User: The target is the NIF system FeS cluster assembly NifU C-terminal domain-containing protein, from bacteria.

Target sequence: MAEPAKQPEPRRFTPDEIAQLKVRVEAILDKIRPAIQMDGGDADLVDITPEGVAVVQLTGHGETCSLSPMTMKLGVERMIAEEVPEITGVESL

Starting minibinder: PSKKEFEKEAFGFKSQFDLFEAAAKNTLSKKEAKSKSELEEKKDFRKQLKKLLKMGDDLISRMENSPNGEPKHIKSLKKSKKRIEKLLNQ

Folding the sequences together gives this model.
């Protein structure tokens, strides 16, 4: 008889864990920055919430970038999740 | 543009290709749109890919017409362009 799965509680990361996650996420953002800097923009990691959401500020003037905010968010999320599975989502300011 | 400037542009485009490929897994992998909103998202993503392809063609042309456009970078860009064309055709 299969045991019913309990819905997992949201993970809450400690400040030390968040500091380590920031280093790992920053490394991924360094791979992405050339894409954004092509158009004169940049990407900054603003925060990682205790729930594991990376808050990123994407600067730039989108008319020269081929990426929509949604495409950027989805691509960044996928690239981060592949390397840093603790990150559950990415929010763009 | 100098060799270093072209190299920076080529690297930037390769980084953009990688971002689009990562995003495509969720955007283009669905065989049928389940809603009007999903259909519009796929259409917009393909428009963005076409824009990226056009920007890549422009860069390749500029490099081919410049003594500072190194063949190794042109070859790499053409390979990336073919990957984008494949995404557009699925």
């Amino acid at each position: 008889m299969a045991e019913p799965a309990k819905q997992p509680e949201p993970r809450r990361f400690t400040p030390d864990e968040i500091a380590q996650l920031k280093v790992r996420v920053e490394a991924i953002l360094d791979k992405i920055r050339p894409a954004i800097q092509m158009d004169g923009g940049d990407a900054d990691l603003v925060d990682i919430t205790p729930e594991g959401v990376a808050v990123v500020q994407l600067t730039g003037h989108g008319e020269t970038c081929s990426l929509s905010p949604m495409t950027m968010k989805l691509g960044v999320e996928r690239m981060i999740a592949e390397e840093v599975p603790e990150i559950t989502g990415v929010e763009s300011l | 543009p100098s060799k270093k400037e072209f190299e920076k542009e080529a690297f930037g485009f390769k980084s953009q290709f990688d971002l689009f490929e990562a995003a495509a897994k969720n955007t283009l992998s669905k065989k049928e749109a389940k809603s009007k909103s999903e259909l519009e998202e796929k259409k917009d993503f393909r428009k963005q890919l076409k824009k990226l392809l056009k920007m890549g063609d422009d860069l390749i042309s500029r490099m081919e017409n410049s003594p500072n456009g190194e063949p190794k970078h042109i070859k790499s860009l053409k390979k990336s362009k073919k990957r984008i064309e494949k995404l557009l055709n699925q």

Advisor: All structures and outcomes here are computed predictions, plausible but not verified by measurement.

User: Weaker or stronger: the binder with A22Q+Q48Y?

Advisor: Weaker, by prediction. In the starting binder, A22 on helix 1 rests against the target's G75 and R78, while Q48 on helix 2 hydrogen-bonds to its S68 and T71. The variant has no reliable bound structure, so the cause is unclear.

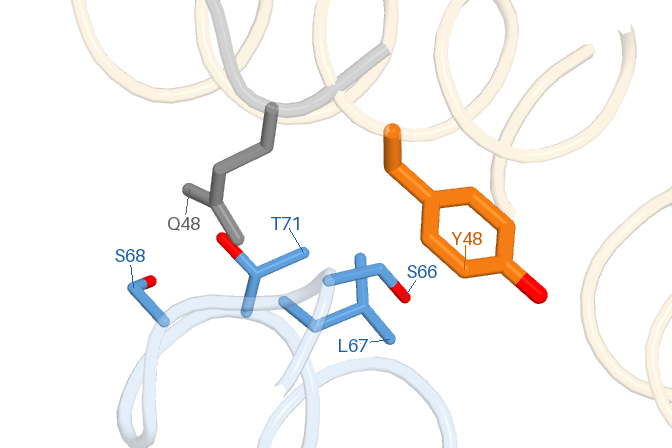
Q48Y, with the old side chain in gray, the new in orange, and target residues S66, L67, S68 and T71 in blue. Only one of the repeated predictions is pictured each time, with dashes for its possible hydrogen bonds; the text counts only contacts that most of the models share.

User: Is S15L+K51L tolerated without loss of affinity?

Advisor: No, predicted affinity is lost. Binder S15 hydrogen-bonds to the target's backbone at K31 and A35, whereas K51 only grazes the target. The variant cannot be placed with confidence, but a leucine side chain cannot make serine's bonds, which may explain the loss.

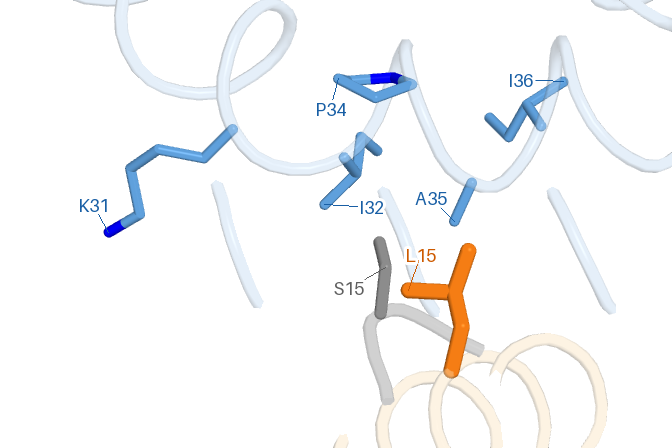
S15L beside target residues K31, I32, P34 and A35.

User: Should G12I+Q48E be avoided?

Advisor: Not necessarily; it is predicted to be neutral. Binder I12 packs against target P34 and M38, which glycine hardly reaches. E48 keeps hydrogen bonds to target S68 and T71, but the binder loses those to the backbone of S68 and A35. Gains and losses may cancel, and the start remains the running best.

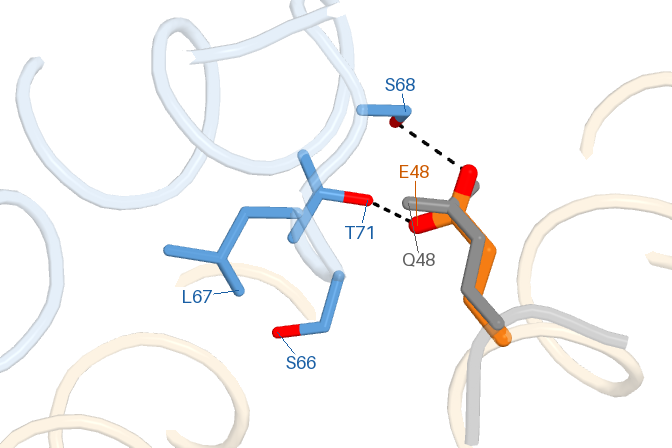
Q48E beside target residues S68 and T71.

User: Relative to the running best, would A22L+A23M be expected to raise or lower binding?

Advisor: Lower it, most likely. These binder alanines lie against the target helix carrying L74, G75 and R78. Longer side chains might fit poorly at one site or both, but there is no dependable pose to tell which.

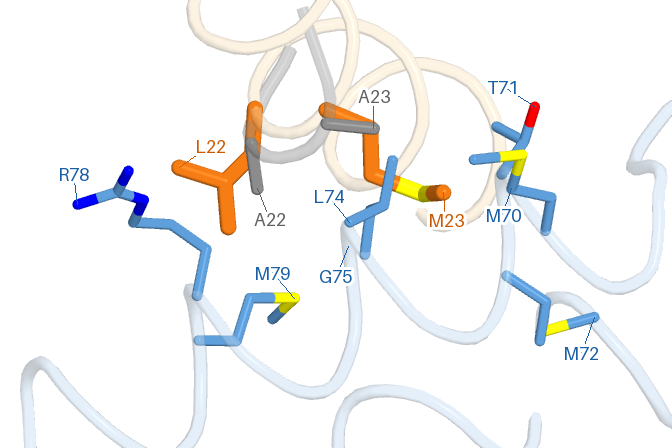
A22L+A23M laid onto the earlier design's pose, near target residues L74, G75 and R78.

User: Does F11E+L19I+A22Y+N26G make the binder weaker or stronger?

Advisor: Far stronger, in the prediction, and this becomes the running best. Binder Y22 keeps alanine's contacts with target G75 and R78, extends across M79 and E82, and hydrogen-bonds to E83. Binder I19 stays against target I32 and G75 but trades V76 and M79 for L67 and M72.

G26 gives up asparagine's hydrogen bond to target R78, which now bonds to the binder's backbone at 22 and 23. Position 11 stays peripheral. The ring's broad coverage and isoleucine's fit in a hydrophobic patch plausibly help, though no edit is isolated.

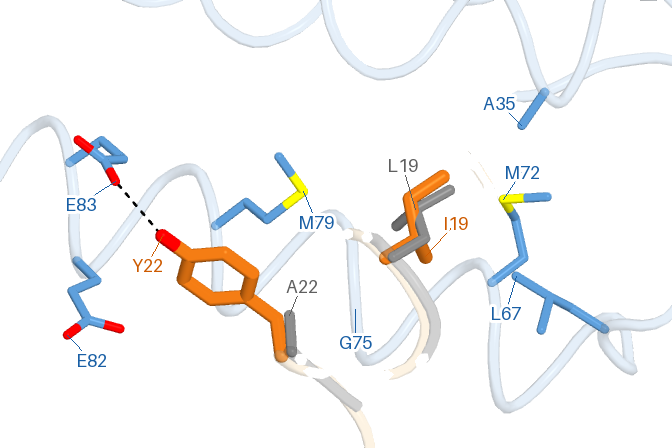
L19I and A22Y among target residues L67, M72, G75, M79, E82 and E83.

User: Can the binder take S15D without losing affinity?

Advisor: No, computed affinity falls sharply. Binder S15 nestles against target P34 and A35, hydrogen-bonding to the backbone of K31, I32 and A35. No trustworthy pose emerges for aspartate. It probably suffers from putting a negative charge near backbone carbonyls, where serine can donate a hydrogen bond.

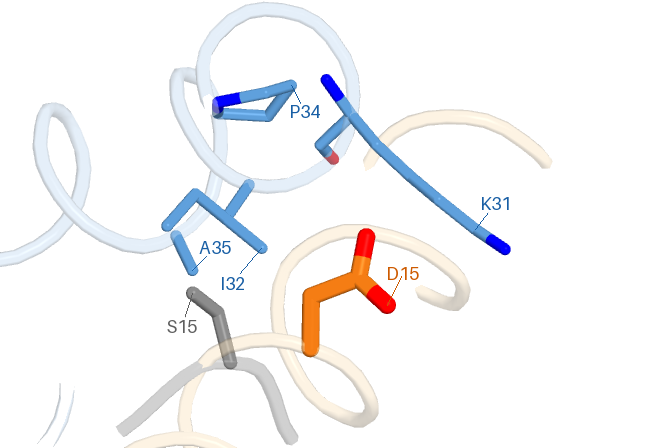
S15D beside target residues K31, I32, P34 and A35.

User: Should F45M be avoided?

Advisor: No, it boosts predicted binding and is carried forward. Both side chains reach from binder helix 2 to target T71. Elsewhere, binder F20 gains contact with T71 and T27 hydrogen-bonds to target R78, while Q16, I19 and Y22 shed some packing. Flexible methionine may let the helices settle more comfortably on the target.

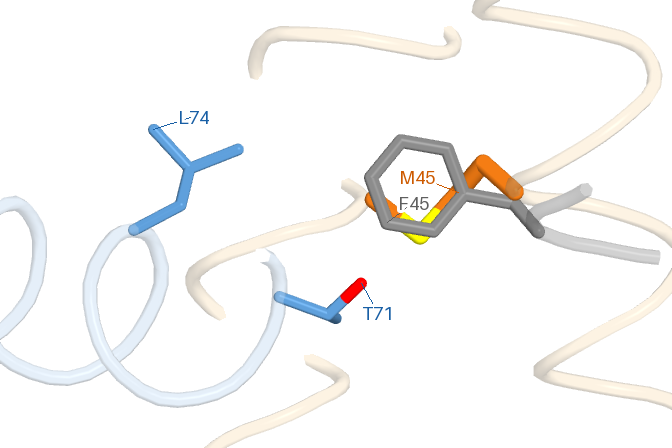
F45M beside target residues T71 and L74.

User: Would I19L+F20R be expected to raise or lower binding?

Advisor: Lower it, most likely by a lot. Binder L19 gains target L67 but loses I32 and M72, and binder S15 loses its bond to I32. R20 exchanges phenylalanine's packing on target T71 for a hydrogen bond to the C65 backbone. A poorer hydrophobic fit, or a charge beside L67, could be responsible.

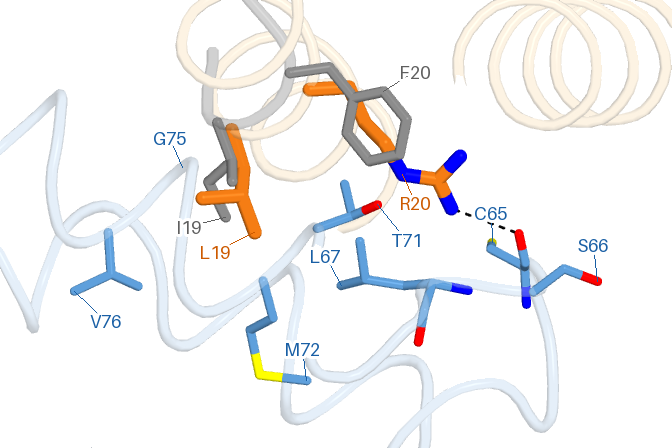
I19L+F20R among target residues C65, L67, T71 and M72.

User: Weaker or stronger with D18E?

Advisor: Neither, as modelled, so it is not kept. The longer glutamate lies against target M79, which aspartate only brushes, and binder K51 picks up target S66. These extra contacts seem to add little.

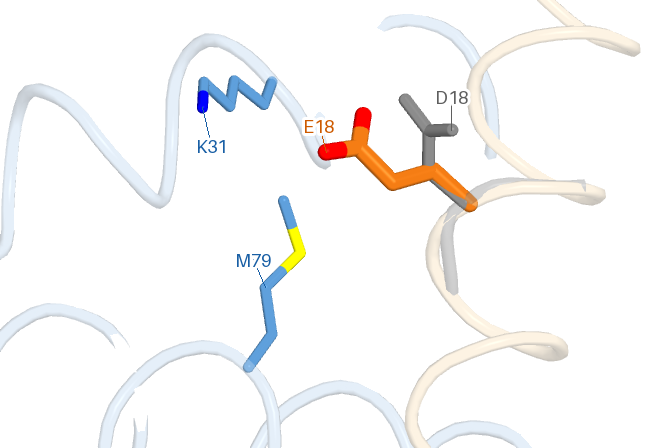
D18E beside target residues K31 and M79.

User: Is G26S+M55L tolerated?

Advisor: Yes, with predicted affinity unchanged. Binder S26 adds a hydrogen bond to target R78, and L55 touches target S66 just as methionine does. Since R78 already bonds to binder T27, another partner may be redundant. The running best stays.

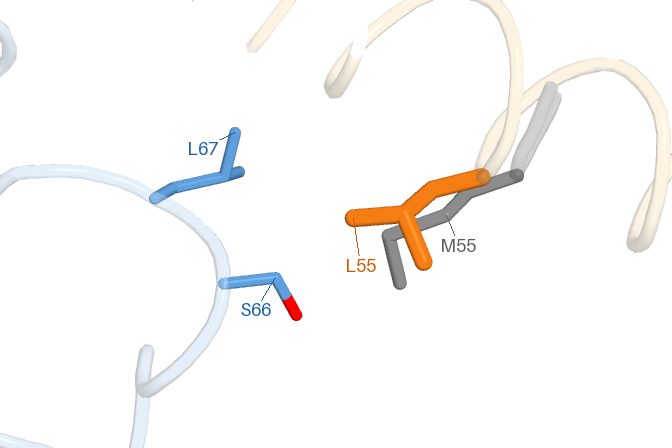
M55L beside target residues S66 and L67.

User: Is D18W+Y22R one to avoid?

Advisor: Yes, modelled binding drops steeply. Binder R22 forms a salt bridge with target E82 and still meets M79, but lacks tyrosine's packing on R78 and its bond to E83. W18 leans on target K31. Arginine may be a poor substitute for a ring next to the positive R78, although tryptophan could share the blame.

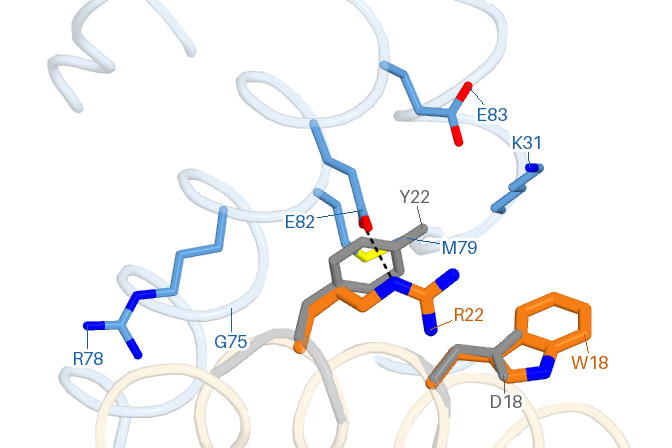
D18W+Y22R among target residues K31, R78, M79, E82 and E83.

User: Relative to the running best, should Q16R+F20L raise or lower binding?

Advisor: Lower it, the prediction says. Binder Q16 sits against target A35 and L67; R16 leaves L67, reaches M38 and S66, and forms a salt bridge with D39. L20 loses target T71, and the hydrogen bonds from binder Y22 and T27 disappear. The new salt bridge brings no net benefit, but the contacts don't single out a cause.

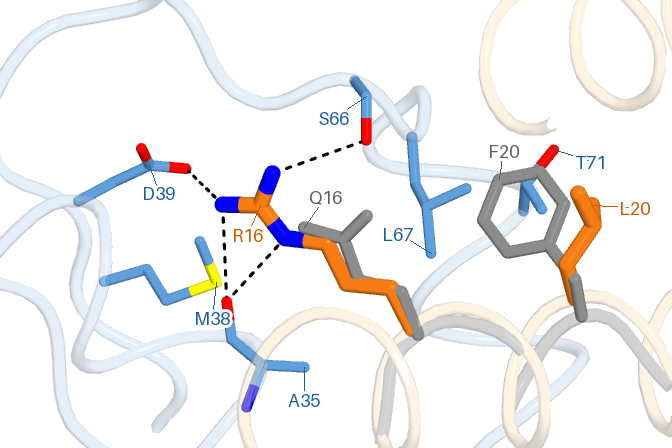
Q16R+F20L among target residues M38, D39, S66, L67 and T71.

User: Weaker or stronger: the binder with I19M+T27Q?

Advisor: Much weaker, by prediction. Binder M19 retains target I32, M72 and G75 but not V76. Q27 rests on target L74 in place of threonine's hydrogen bond to R78. Methionine may fill the patch less well than branched isoleucine, though such modest changes hardly explain so large a drop.

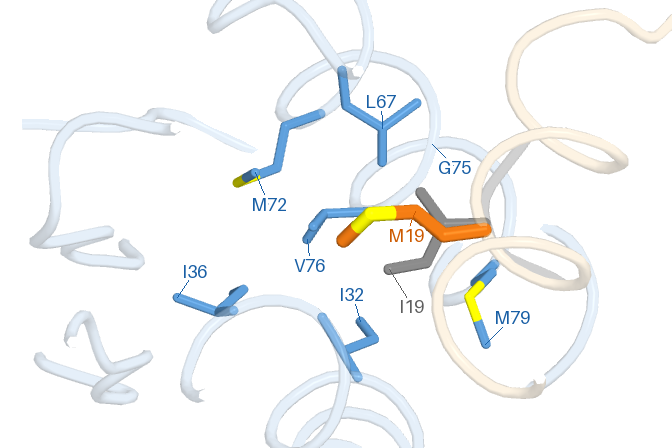
I19M among target residues I32, M72, G75 and V76.

User: Is Q16L+F20Q+T27D+M55Q tolerated without loss of affinity?

Advisor: No, affinity is expected to fall. Binder L16 adds contact with target C65, and Q55 turns packing on target S66 into a hydrogen bond. However, D27 lets go of target R78, and neither Q20 nor binder M45 now touches target T71. Losing that packing may contribute, but the edits cannot be separated.

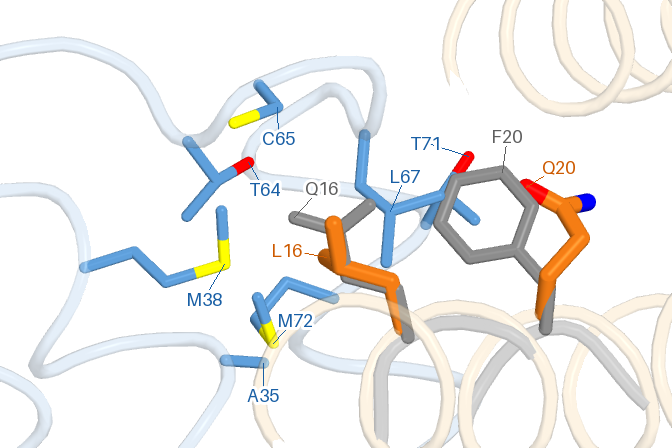
Q16L and F20Q among target residues A35, C65, L67 and T71.

User: Should F20S+Y22F be avoided?

Advisor: Not necessarily; it computes as neutral, leaving the running best in place. Binder F22 still covers target R78, M79 and E82 without the bond to E83. S20 keeps target L67 but loses T71, and binder T27 releases R78. Unless the edits offset each other, this suggests that the ring at 22 matters more than its hydroxyl, and that position 20 need not be large.

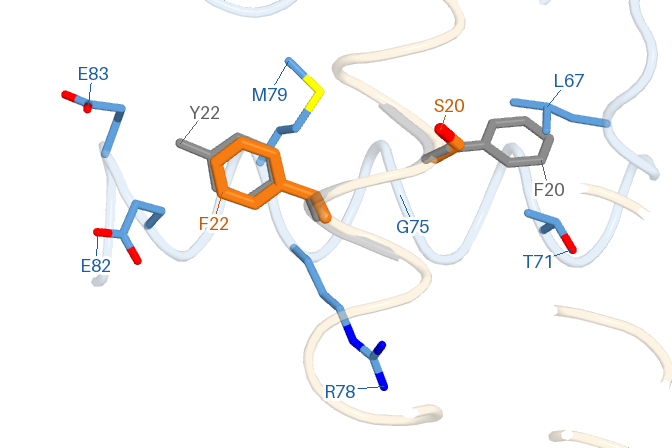
F20S+Y22F among target residues L67, T71, R78, M79, E82 and E83.

User: Would E11Y+Q16Y+I19Q+Y22M be expected to raise or lower binding?

Advisor: A large drop is expected. The variant has no credible docked arrangement, so its contacts are unknown. It puts a polar amide where binder I19 meets target I32, M72 and V76, and removes the ring at 22. Either could be costly, and the effects at 11 and 16 cannot be read separately.

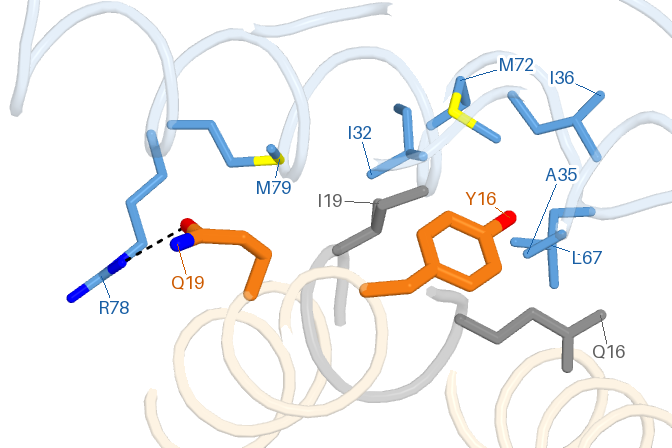
I19Q and Q16Y among target residues I32, A35, L67 and M72.

User: Is the binder weaker or stronger with Q16Y+K51T?

Advisor: Stronger, as predicted, and both edits join the running best. Binder Y16 keeps glutamine's contacts with target A35 and L67, adds M38 and M72, and hydrogen-bonds to D39. T51 packs against target L67, where lysine only skims C65. Tyrosine seems suited to a hydrophobic surface with an acidic edge, though both edits may contribute. The previous variant's loss therefore probably stems from edits other than Q16Y.

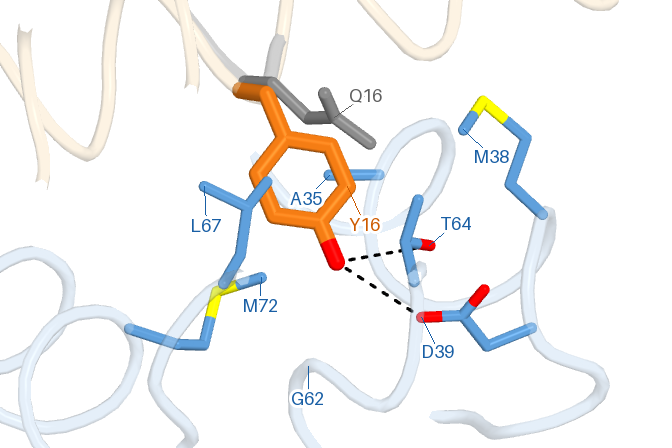
Q16Y among target residues A35, M38, D39, L67 and M72.

User: Is Y16N tolerated?

Advisor: No, predicted affinity is lost. Binder N16 touches only target A35, giving up M38, L67, M72 and the bond to D39. This lone edit supports a real role for tyrosine, as asparagine appears too short to span the site.

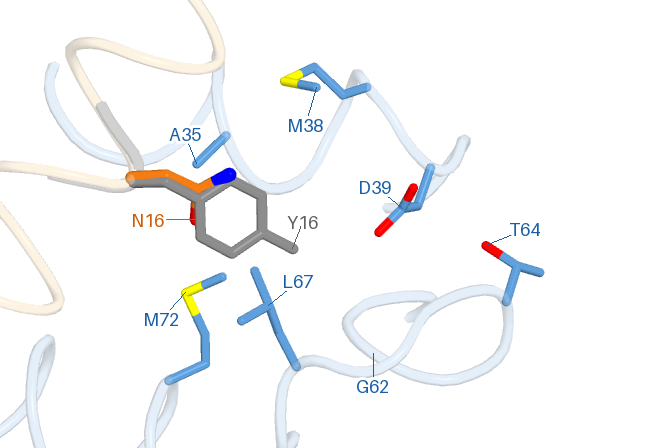
Y16N among target residues A35, M38, D39, L67 and M72.

User: Should G12M+F13Y+D18T+I19M be avoided?

Advisor: Yes, computed binding drops. Binder M12 settles on target A35 and M38, and T18 on M79, but Y13 loses phenylalanine's hold on M38. M19 swaps target G75 for V76. Binder S15 also loses its bonds to the target backbone at I32 and A35, so the new side chains may be nudging this anchor out of place.

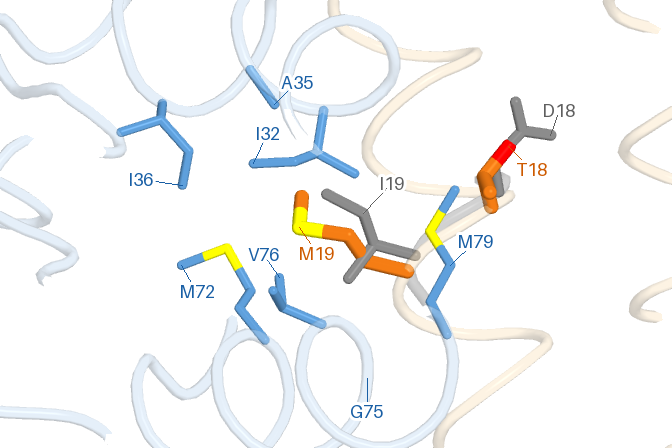
I19M and D18T among target residues I32, M72, G75, V76 and M79.

User: Which design is best overall?

Advisor: The one carrying F11E+Q16Y+L19I+A22Y+N26G+F45M+K51T. It is predicted to bind far better than the start, with a confidently modelled interface.

Its sequence: PSKKEFEKEAEGFKSYFDIFEYAAKGTLSKKEAKSKSELEEKKDMRKQLKTLLKMGDDLISRMENSPNGEPKHIKSLKKSKKRIEKLLNQ

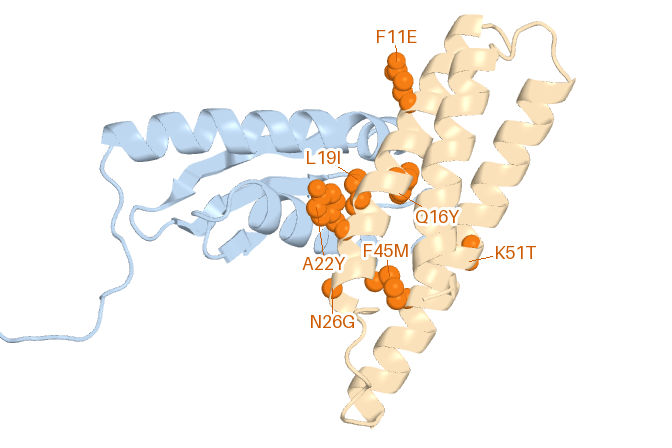
The whole final complex, with the target in pale blue, the binder in pale orange, and side chains that differ from the start as orange spheres.

User: What does this target want from a binder?

Advisor: The predictions favor an interface carried by binder positions 15, 16, 19 and 22 on helix 1. Position 15 suits a small serine that bonds to the target backbone at K31, I32 and A35. Position 16 suits tyrosine, spanning target M38, L67 and M72 and reaching D39. Evidence from combined edits points to isoleucine at 19, against target I32 and M72, and an aromatic ring at 22, across target R78, M79 and E82.

On helix 2, they favor methionine at 45 against target T71, with Q48, T51, L52 and M55 gathered around target L67. Binder positions 18, 20, 26 and 55 appear to allow some variation.

They argue against aspartate at 15 and asparagine at 16 and, less directly, against leucine at 15, replacing I19 or removing the ring at 22. Adding a salt bridge to target D39 or E82 is no assurance of better predicted binding.